# Fitting a small binder to a helical face of a DUF2481 protein

The surface covered by this binder is a mostly helical face of a DUF2481 domain-containing protein. A small hydrophobic patch lies in the middle, with charged and polar side chains on either side. The binder, 86 residues long, meets it mainly with its second and fourth helices.

Target sequence: MAVLEVTENKARQREIISYITNNDLPHNELKELQRELNQLMNRNTEEKKKDYWNKTIKRFIGNKQWNDITVAEFVEIRHAGVPGDAIADYFKIARSTIFNFTQRNKEEYHRRFNTGIYHKSKEFWND

Starting binder: MTKEEILKKFDEIIEKAETKDDKKLLKKFKKMMKKIKNPEKIEKFSKAIKDAEEISKKQGRKSSKEYVDDYIEAAMDFIDYALDKQ

The predicted pose of the binder on its target:
């Protein structure tokens, strides 16, 4: 085993690749394994993005609770490419709570938040 | 997409939403979308959704949940700004 830990997801990906490579499989079995492999690769990418989002949120706010988050901090997180639903998931709050926050602070939020900055940062994390 | 096609799409997405909170939020967004009068902003929203759907087709299918999540995210970022500057 390499010094670095291998996730269960990656281990299964390697198993499927090895099995497909070393065996002459019936068409239906190959298609099912290829479908599973594609799902695992997409999930692995999602886990990497989720890890980035959680670390980014923590970097900007540390151990603050949702009720202590300022508009400036919220916008900084968004401008780093973090989608609103990832913030909601991080704090275990409803999407409507996020929306109500932006509406309650509408003037400051509109002044600070730039949709273009968000989308440009988001593109960096969509491999 | 026309404004009326977008509103019909909201109805479809509301039906697919899994939680009461998401359905209620989407209904609020639909009501806000009705108030948008600027045709350029309506077209910009329509293009954003169409582009996302085209990318999804090229990269693989999104689940119903993923489509609902995408609509909510787009609406949260766009509809309020569109109303505010109209």
């Amino acid at each position: 085993m390499a010094v670095l830990e291998v996730t269960e997801n990656k281990a299964r990906q390697r198993e499927i690749i090895s099995y497909i490579t070393n065996n002459d499989l019936p068409h239906n079995e190959l298609k099912e394994l290829q479908r599973e492999l594609n799902q695992l690769m997409n999930r692995n990418t999602e886990e990497k993005k989720k890890d980035y989002w959680n670390k980014t949120i923590k970097r900007f706010i540390g151990n603050k609770q949702w009720n202590d988050i300022t508009v400036a901090e919220f916008v900084e997180i968004r401008h780093a490419g973090v989608p609103g639903d990832a913030i909601a998931d991080y704090f275990k709050i409803a999407r409507s709570t996020i929306f109500n926050f932006t509406q309650r602070n509408k003037e400051e939020y509109h002044r600070r938040f730039n949709t273009g900055i968000y989308h440009k940062s988001k593109e960096f994390w969509n491999d | 997409m026309t404004k009326e096609e977008i509103l019909k799409k909201f109805d479809e997405i509301i039906e697919k939403a899994e939680t009461k909170d998401d359905k209620k939020l989407l209904k609020k967004f639909k009501k806000m979308m009705k108030k948008i009068k600027n045709p350029e902003k309506i077209e910009k929203f329509s293009k954003a959704i169409k582009d996302a759907e085209e990318i999804s087709k090229k990269q693989g299918r999104k689940s119903s949940k993923e489509y609902v999540d995408d609509y909510i995210e787009a609406a949260m970022d766009f509809i309020d700004y569109a109303l505010d500057k109209q």

The target's Ile98 and Phe99 form the central patch, flanked by its Arg78, Asp85 and Arg95 in one direction and its Gln103, Lys106 and His110 in the other. Each step makes substitutions in the current lead, the best binder so far, and is compared with it. All structures and binding effects here are computed predictions, so experiments might tell a different story.

## The central patch and its borders

Step 1: What happens on changing Phe29 to Met in the binder's second helix?

Prediction: The substitution stabilizes the modelled complex, and this design becomes the current lead. Met29 rests against the target's Phe99, as the old ring did, and the binder's Ile79 now reaches Phe99 too. A flexible side chain may let its neighbors settle more closely around the target's ring.

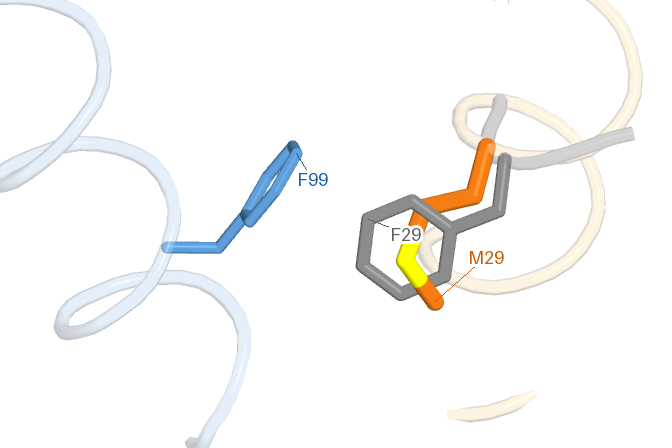
Phe29 to Met beside the target's Phe99, with the old side chain in gray, the new one in orange and the target in blue. Each close-up shows one of several predicted models, with close polar atoms joined by dashes; the text counts only contacts that most of the models share.

Step 2: What about Asp21 to Trp with Leu25 to Ile, on the same helix?

Prediction: The pair is expected to destabilize the complex severely, so the lead stays. In the lead, Asp21 hydrogen-bonds to the target's Ser96, and Leu25 lies against its Arg95, Ser96 and Phe99. The variant cannot be placed reliably on the target, leaving it unclear whether the bulky tryptophan, the differently branched isoleucine or both are responsible.

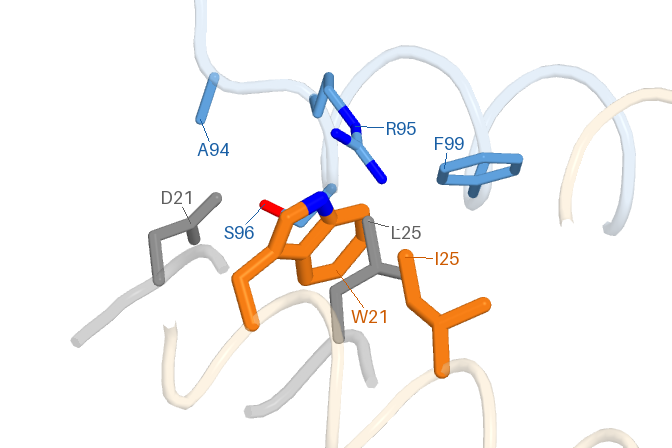
Asp21 to Trp and Leu25 to Ile, with the target's Arg95, Ser96 and Phe99.

Step 3: How does the binder respond to Met32 to Phe in helix 2, plus Asp84 to Gln just past helix 4?

Prediction: The complex is destabilized in the model, and neither substitution is kept. Position 32 loses its contact with the target's Phe99. Where Asp84 only grazed the target's His110, Gln84 hydrogen-bonds to its Phe113 backbone and Thr115. The binder also shifts, and its Glu73 loses bonds to the target's Arg78, Gly84 and Tyr118. These losses may outweigh the gains at the edge.

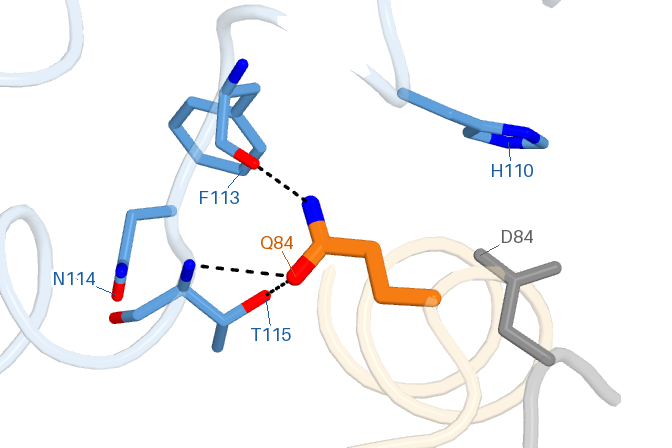
Asp84 to Gln near the target's His110, Phe113 and Thr115, with the old binder laid onto the new pose.

Step 4: What comes of Leu25 to Tyr in helix 2 and Tyr81 to His in helix 4?

Prediction: A large destabilization is computed, and the pair is dropped. Leu25 had nestled against the target's Arg95, Ser96 and Phe99, while Tyr81 merely brushed its His110. No dependable pose emerges for the variant. Both replacements of Leu25 have fared badly, which hints at a tight fit there, though neither was made alone.

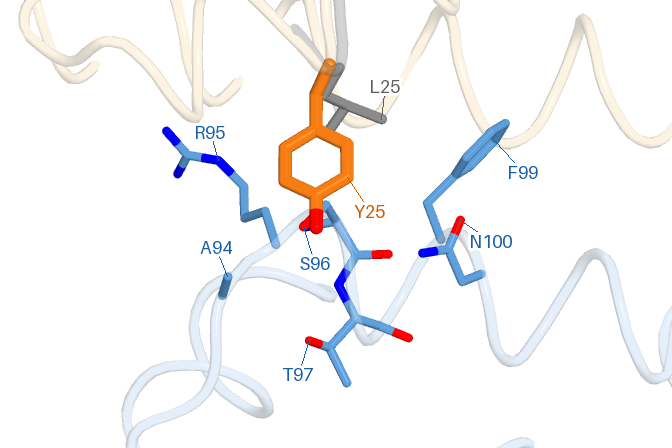
Leu25 to Tyr near the target's Arg95, Ser96 and Phe99, with the variant laid onto the earlier design's pose.

## The charged flanks

Step 5: Does it matter if helix 4 changes Asp80 to Glu?

Prediction: Yes, this is predicted to destabilize the complex, and Asp80 stays. Aspartate hydrogen-bonds to the target's Gln103 and His110, whereas glutamate holds Gln103 but loses His110. Since the charge is the same, the extra methylene probably makes the side chain too long for this spot.

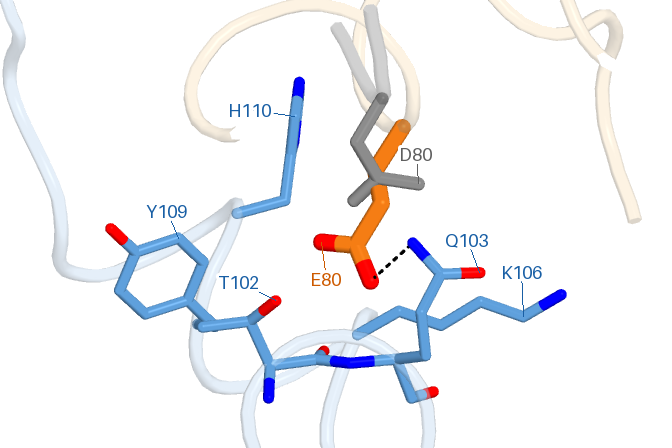
Asp80 to Glu among the target's Gln103, Lys106 and His110.

Step 6: What is the effect of Asp69 to Ala, earlier in that helix?

Prediction: Computed stability is about the same, so the lead is retained. Asp69 forms a salt bridge with the target's Arg95 but also sits near its negatively charged Asp85. Alanine hardly reaches either. Removing an attraction and a repulsion together may roughly cancel out.

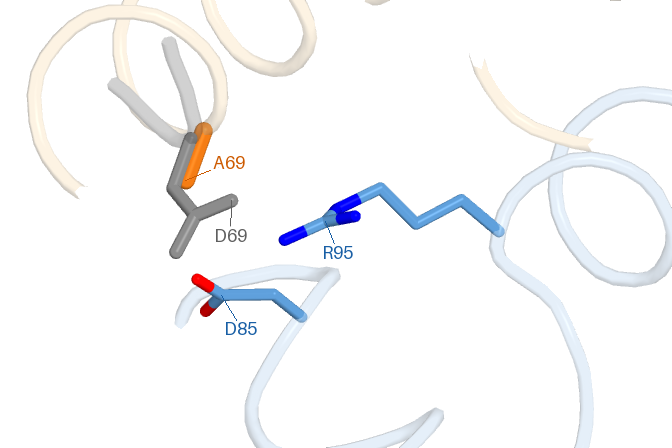
Asp69 to Ala beside the target's Asp85 and Arg95.

Step 7: What follows from Ala52 to Val in helix 3 and Glu73 to Asp in helix 4?

Prediction: The modelled complex is about as stable as before, and the pair is not adopted. Position 52 has no lasting target contact in either form. The shorter Asp73 keeps hydrogen bonds to the target's Gly84 backbone and Tyr118, but gives up the salt bridge to its Arg78 and the contact with its Pro83. A new salt bridge between the binder's Asp70 and the target's Lys122 may compensate.

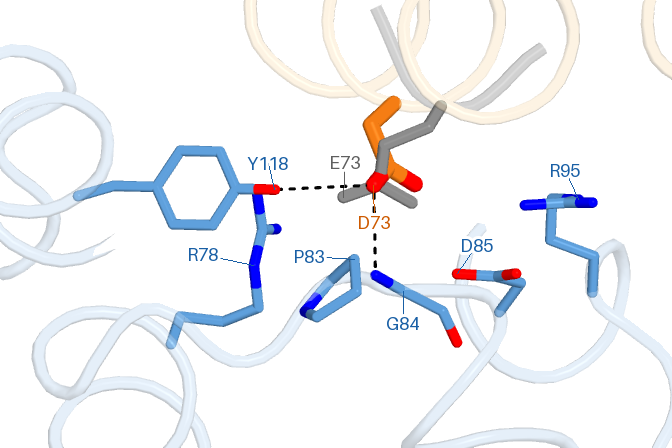
Glu73 to Asp with the target's Arg78, Pro83, Gly84 and Tyr118.

Step 8: Back on helix 2, how does Asp22 to Glu fare?

Prediction: It is expected to destabilize the complex greatly and is discarded. Asp22 forms a salt bridge with the target's Arg95. Glutamate could do so in principle, yet the variant finds no trustworthy placement. Added length may be the problem, but there are no new contacts to confirm it.

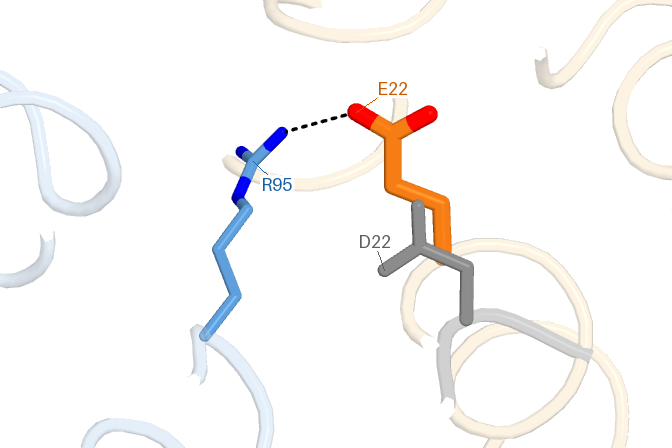
Asp22 to Glu next to the target's Arg95.

Step 9: What if Asp69 to Asn accompanies Glu73 to Asp on helix 4?

Prediction: Together they stabilize the modelled complex, and both enter the current lead. Neutral Asn69 hydrogen-bonds to the target's Asp85 and Arg95. Asp73 trades a salt bridge with the target's Arg78 for one with its Arg95, and the binder's Asp70 again pairs with the target's Lys122. An amide can both donate and accept hydrogen bonds, which plausibly suits neighboring opposite charges better than an acid does. Asn69 is not tried alone, however, so the credit belongs to the pair.

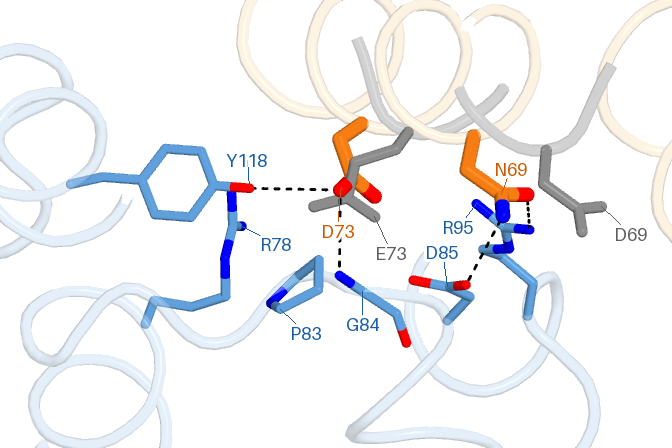
Asp69 to Asn and Glu73 to Asp, with the target's Arg78, Gly84, Asp85 and Arg95.

## Where helix 4 meets Phe99, Thr102 and Tyr109 of the target

Step 10: What does Met76 to Leu do in the middle of helix 4?

Prediction: Strong destabilization is predicted, so Met76 remains. Methionine touches the target's Arg95 and Phe99, while leucine keeps only Phe99. Both are hydrophobic, which suggests that this site depends on the reach and flexibility of an unbranched chain.

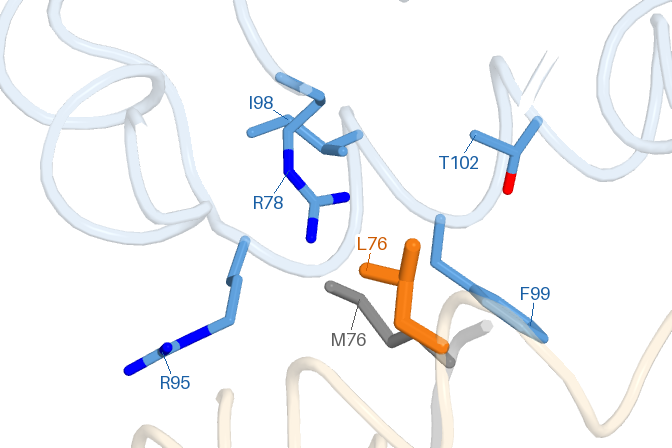
Met76 to Leu with the target's Arg95, Ile98, Phe99 and Thr102.

Step 11: How about Asp80 to Thr with Asp84 to Ala, toward the binder's C-terminus?

Prediction: The combination is predicted to stabilize the complex and becomes the current lead. Thr80 keeps the hydrogen bond to the target's Gln103, adds one to its Thr102, and lies against its Lys106 and Tyr109. Asp84 had no steady partner, whereas Ala84 touches the target's Lys106 and His110. The binder's Met32, Met76 and Leu83 also gain contacts, although its Asp22 loses the salt bridge to the target's Arg95. Small, uncharged side chains may allow a closer fit, but their separate contributions are unknown.

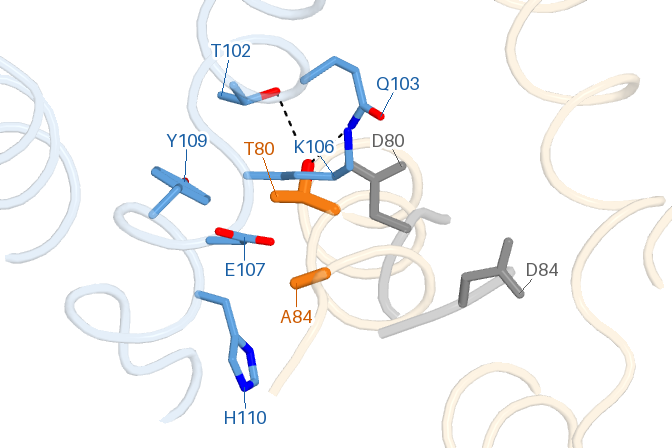
Asp80 to Thr and Ala replacing Asp84, with the target's Thr102, Gln103, Lys106, Tyr109 and His110.

Step 12: What results from Asp77 to Tyr in helix 4 and Ala84 to Tyr beyond it?

Prediction: In the model, the complex is sharply destabilized, and the lead stands. Asp77 makes a salt bridge to the target's Arg78 and a hydrogen bond to its Tyr109, while Tyr77 only leans on Tyr109. Tyr84 retains alanine's partners and adds the target's Glu107, but the binder shifts and its Asp73 loses the bridge to the target's Arg95. Lost charge pairing and added bulk could both contribute.

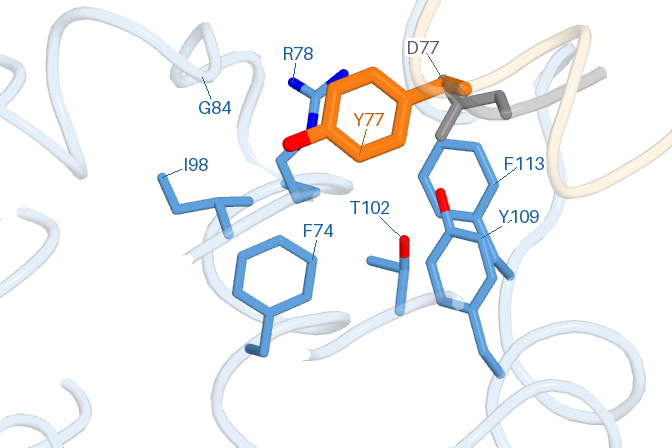
Asp77 to Tyr with the target's Arg78, Tyr109 and Phe113.

## The rim around the target's His110 and Phe113

Step 13: What changes with Glu66 to Tyr and Tyr81 to Gln, at opposite ends of helix 4?

Prediction: These are expected to destabilize the complex and are left behind. Unlike Glu66, Tyr66 engages the target, hydrogen-bonding to its Glu46. Gln81 stays against the target's His110 and adds a bond to its Phe113 backbone. Meanwhile, the binder's Ile79 and Leu83 lose touch with the target's Phe99 and Lys106, respectively. Hydrogen bonds at the rim compete with water and may not repay that lost packing.

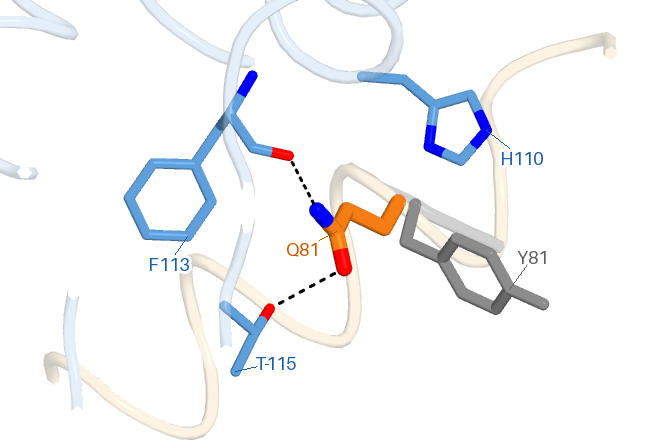
Tyr81 to Gln near the target's His110, Phe113 and Thr115.

Step 14: Where do Tyr81 to Phe and Leu83 to Glu, both late in helix 4, leave the complex?

Prediction: Its computed stability hardly moves, and the lead is unchanged. Phe81 extends tyrosine's contact with the target's His110 to its Tyr109 and Phe113. Position 83 swaps contact with the target's Lys106 for a hydrogen bond to its Gln103. The binder's Lys28, Met32 and Met76 lose contacts, possibly offsetting any gain.

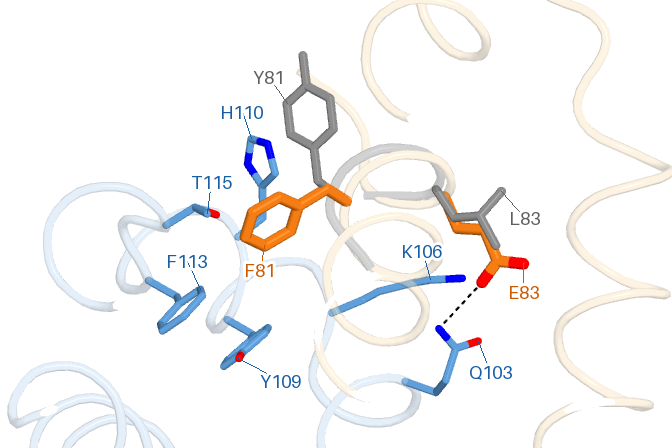
Tyr81 to Phe and Leu83 to Glu, with the target's Gln103, Lys106, Tyr109, His110 and Phe113.

Step 15: And if Tyr81 to Phe comes with Lys8 to Ala in helix 1?

Prediction: No appreciable change in stability is expected, and neither is carried forward. Position 8 makes no consistent target contact as lysine or alanine. Phe81 again adds the target's Tyr109 and Phe113 to the existing contact with its His110.

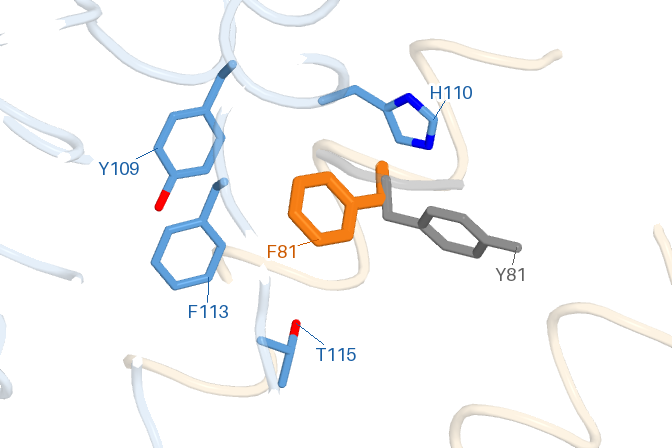
Tyr81 to Phe beside the target's Tyr109, His110 and Phe113.

Step 16: What does Tyr81 to Phe do by itself?

Prediction: It leaves modelled stability essentially level, so Tyr81 stays. The same broader contact with the target's Tyr109, His110 and Phe113 appears, while the binder's Met76 loses the target's Thr102. The tyrosine hydroxyl seems dispensable, and by comparison Leu83 to Glu and Lys8 to Ala also look roughly neutral.

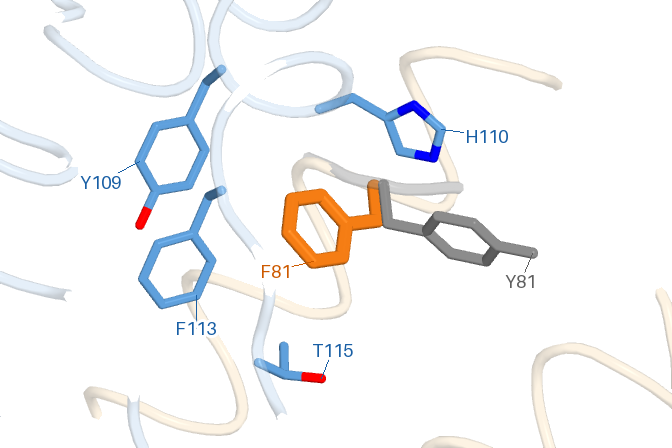
Tyr81 to Phe with the target's Tyr109, His110, Phe113 and Thr115.

## The interface as a whole

The best design is the lead from step 11, which carries Phe29 to Met, Asp69 to Asn, Glu73 to Asp, Asp80 to Thr and Asp84 to Ala. Its interface is modelled with confidence, and its complex is predicted to be far more stable than the starting one.

Final binder: MTKEEILKKFDEIIEKAETKDDKKLLKKMKKMMKKIKNPEKIEKFSKAIKDAEEISKKQGRKSSKEYVNDYIDAAMDFITYALAKQ

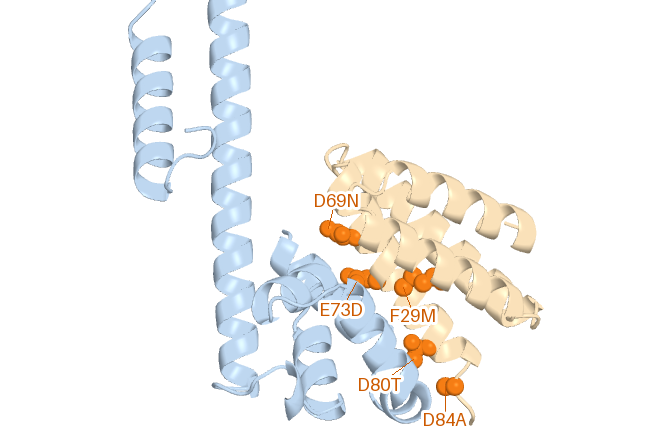
The whole final complex, with the target in pale blue, the binder in pale orange and side chains that differ from the start as orange spheres.

The predictions favor a binder that surrounds the target's Phe99 with nonaromatic hydrophobic side chains: Leu25, Met29, Met32, Met76 and Ile79. Shape matters here, with methionine preferred over phenylalanine at 29 and strongly over leucine at 76.

On one flank, they favor neutral Asn69 beside the target's Asp85, together with Asp73 facing its Arg95. The binder's Asp70 and Asp77 supply acids for the target's Lys122 and Arg78. On the other flank, the small, uncharged pair of Thr80 and Ala84 suits the target's stretch from Thr102 to His110, while binder position 81 accepts tyrosine or phenylalanine.

The predictions argue against lengthening the binder's acids at 22 and 80. Less certainly, since these substitutions came in pairs, they also discourage replacing Leu25, placing large aromatic rings at 21, 32, 77 or 84, and gaining hydrogen bonds at the rim at the expense of packing around the target's Phe99.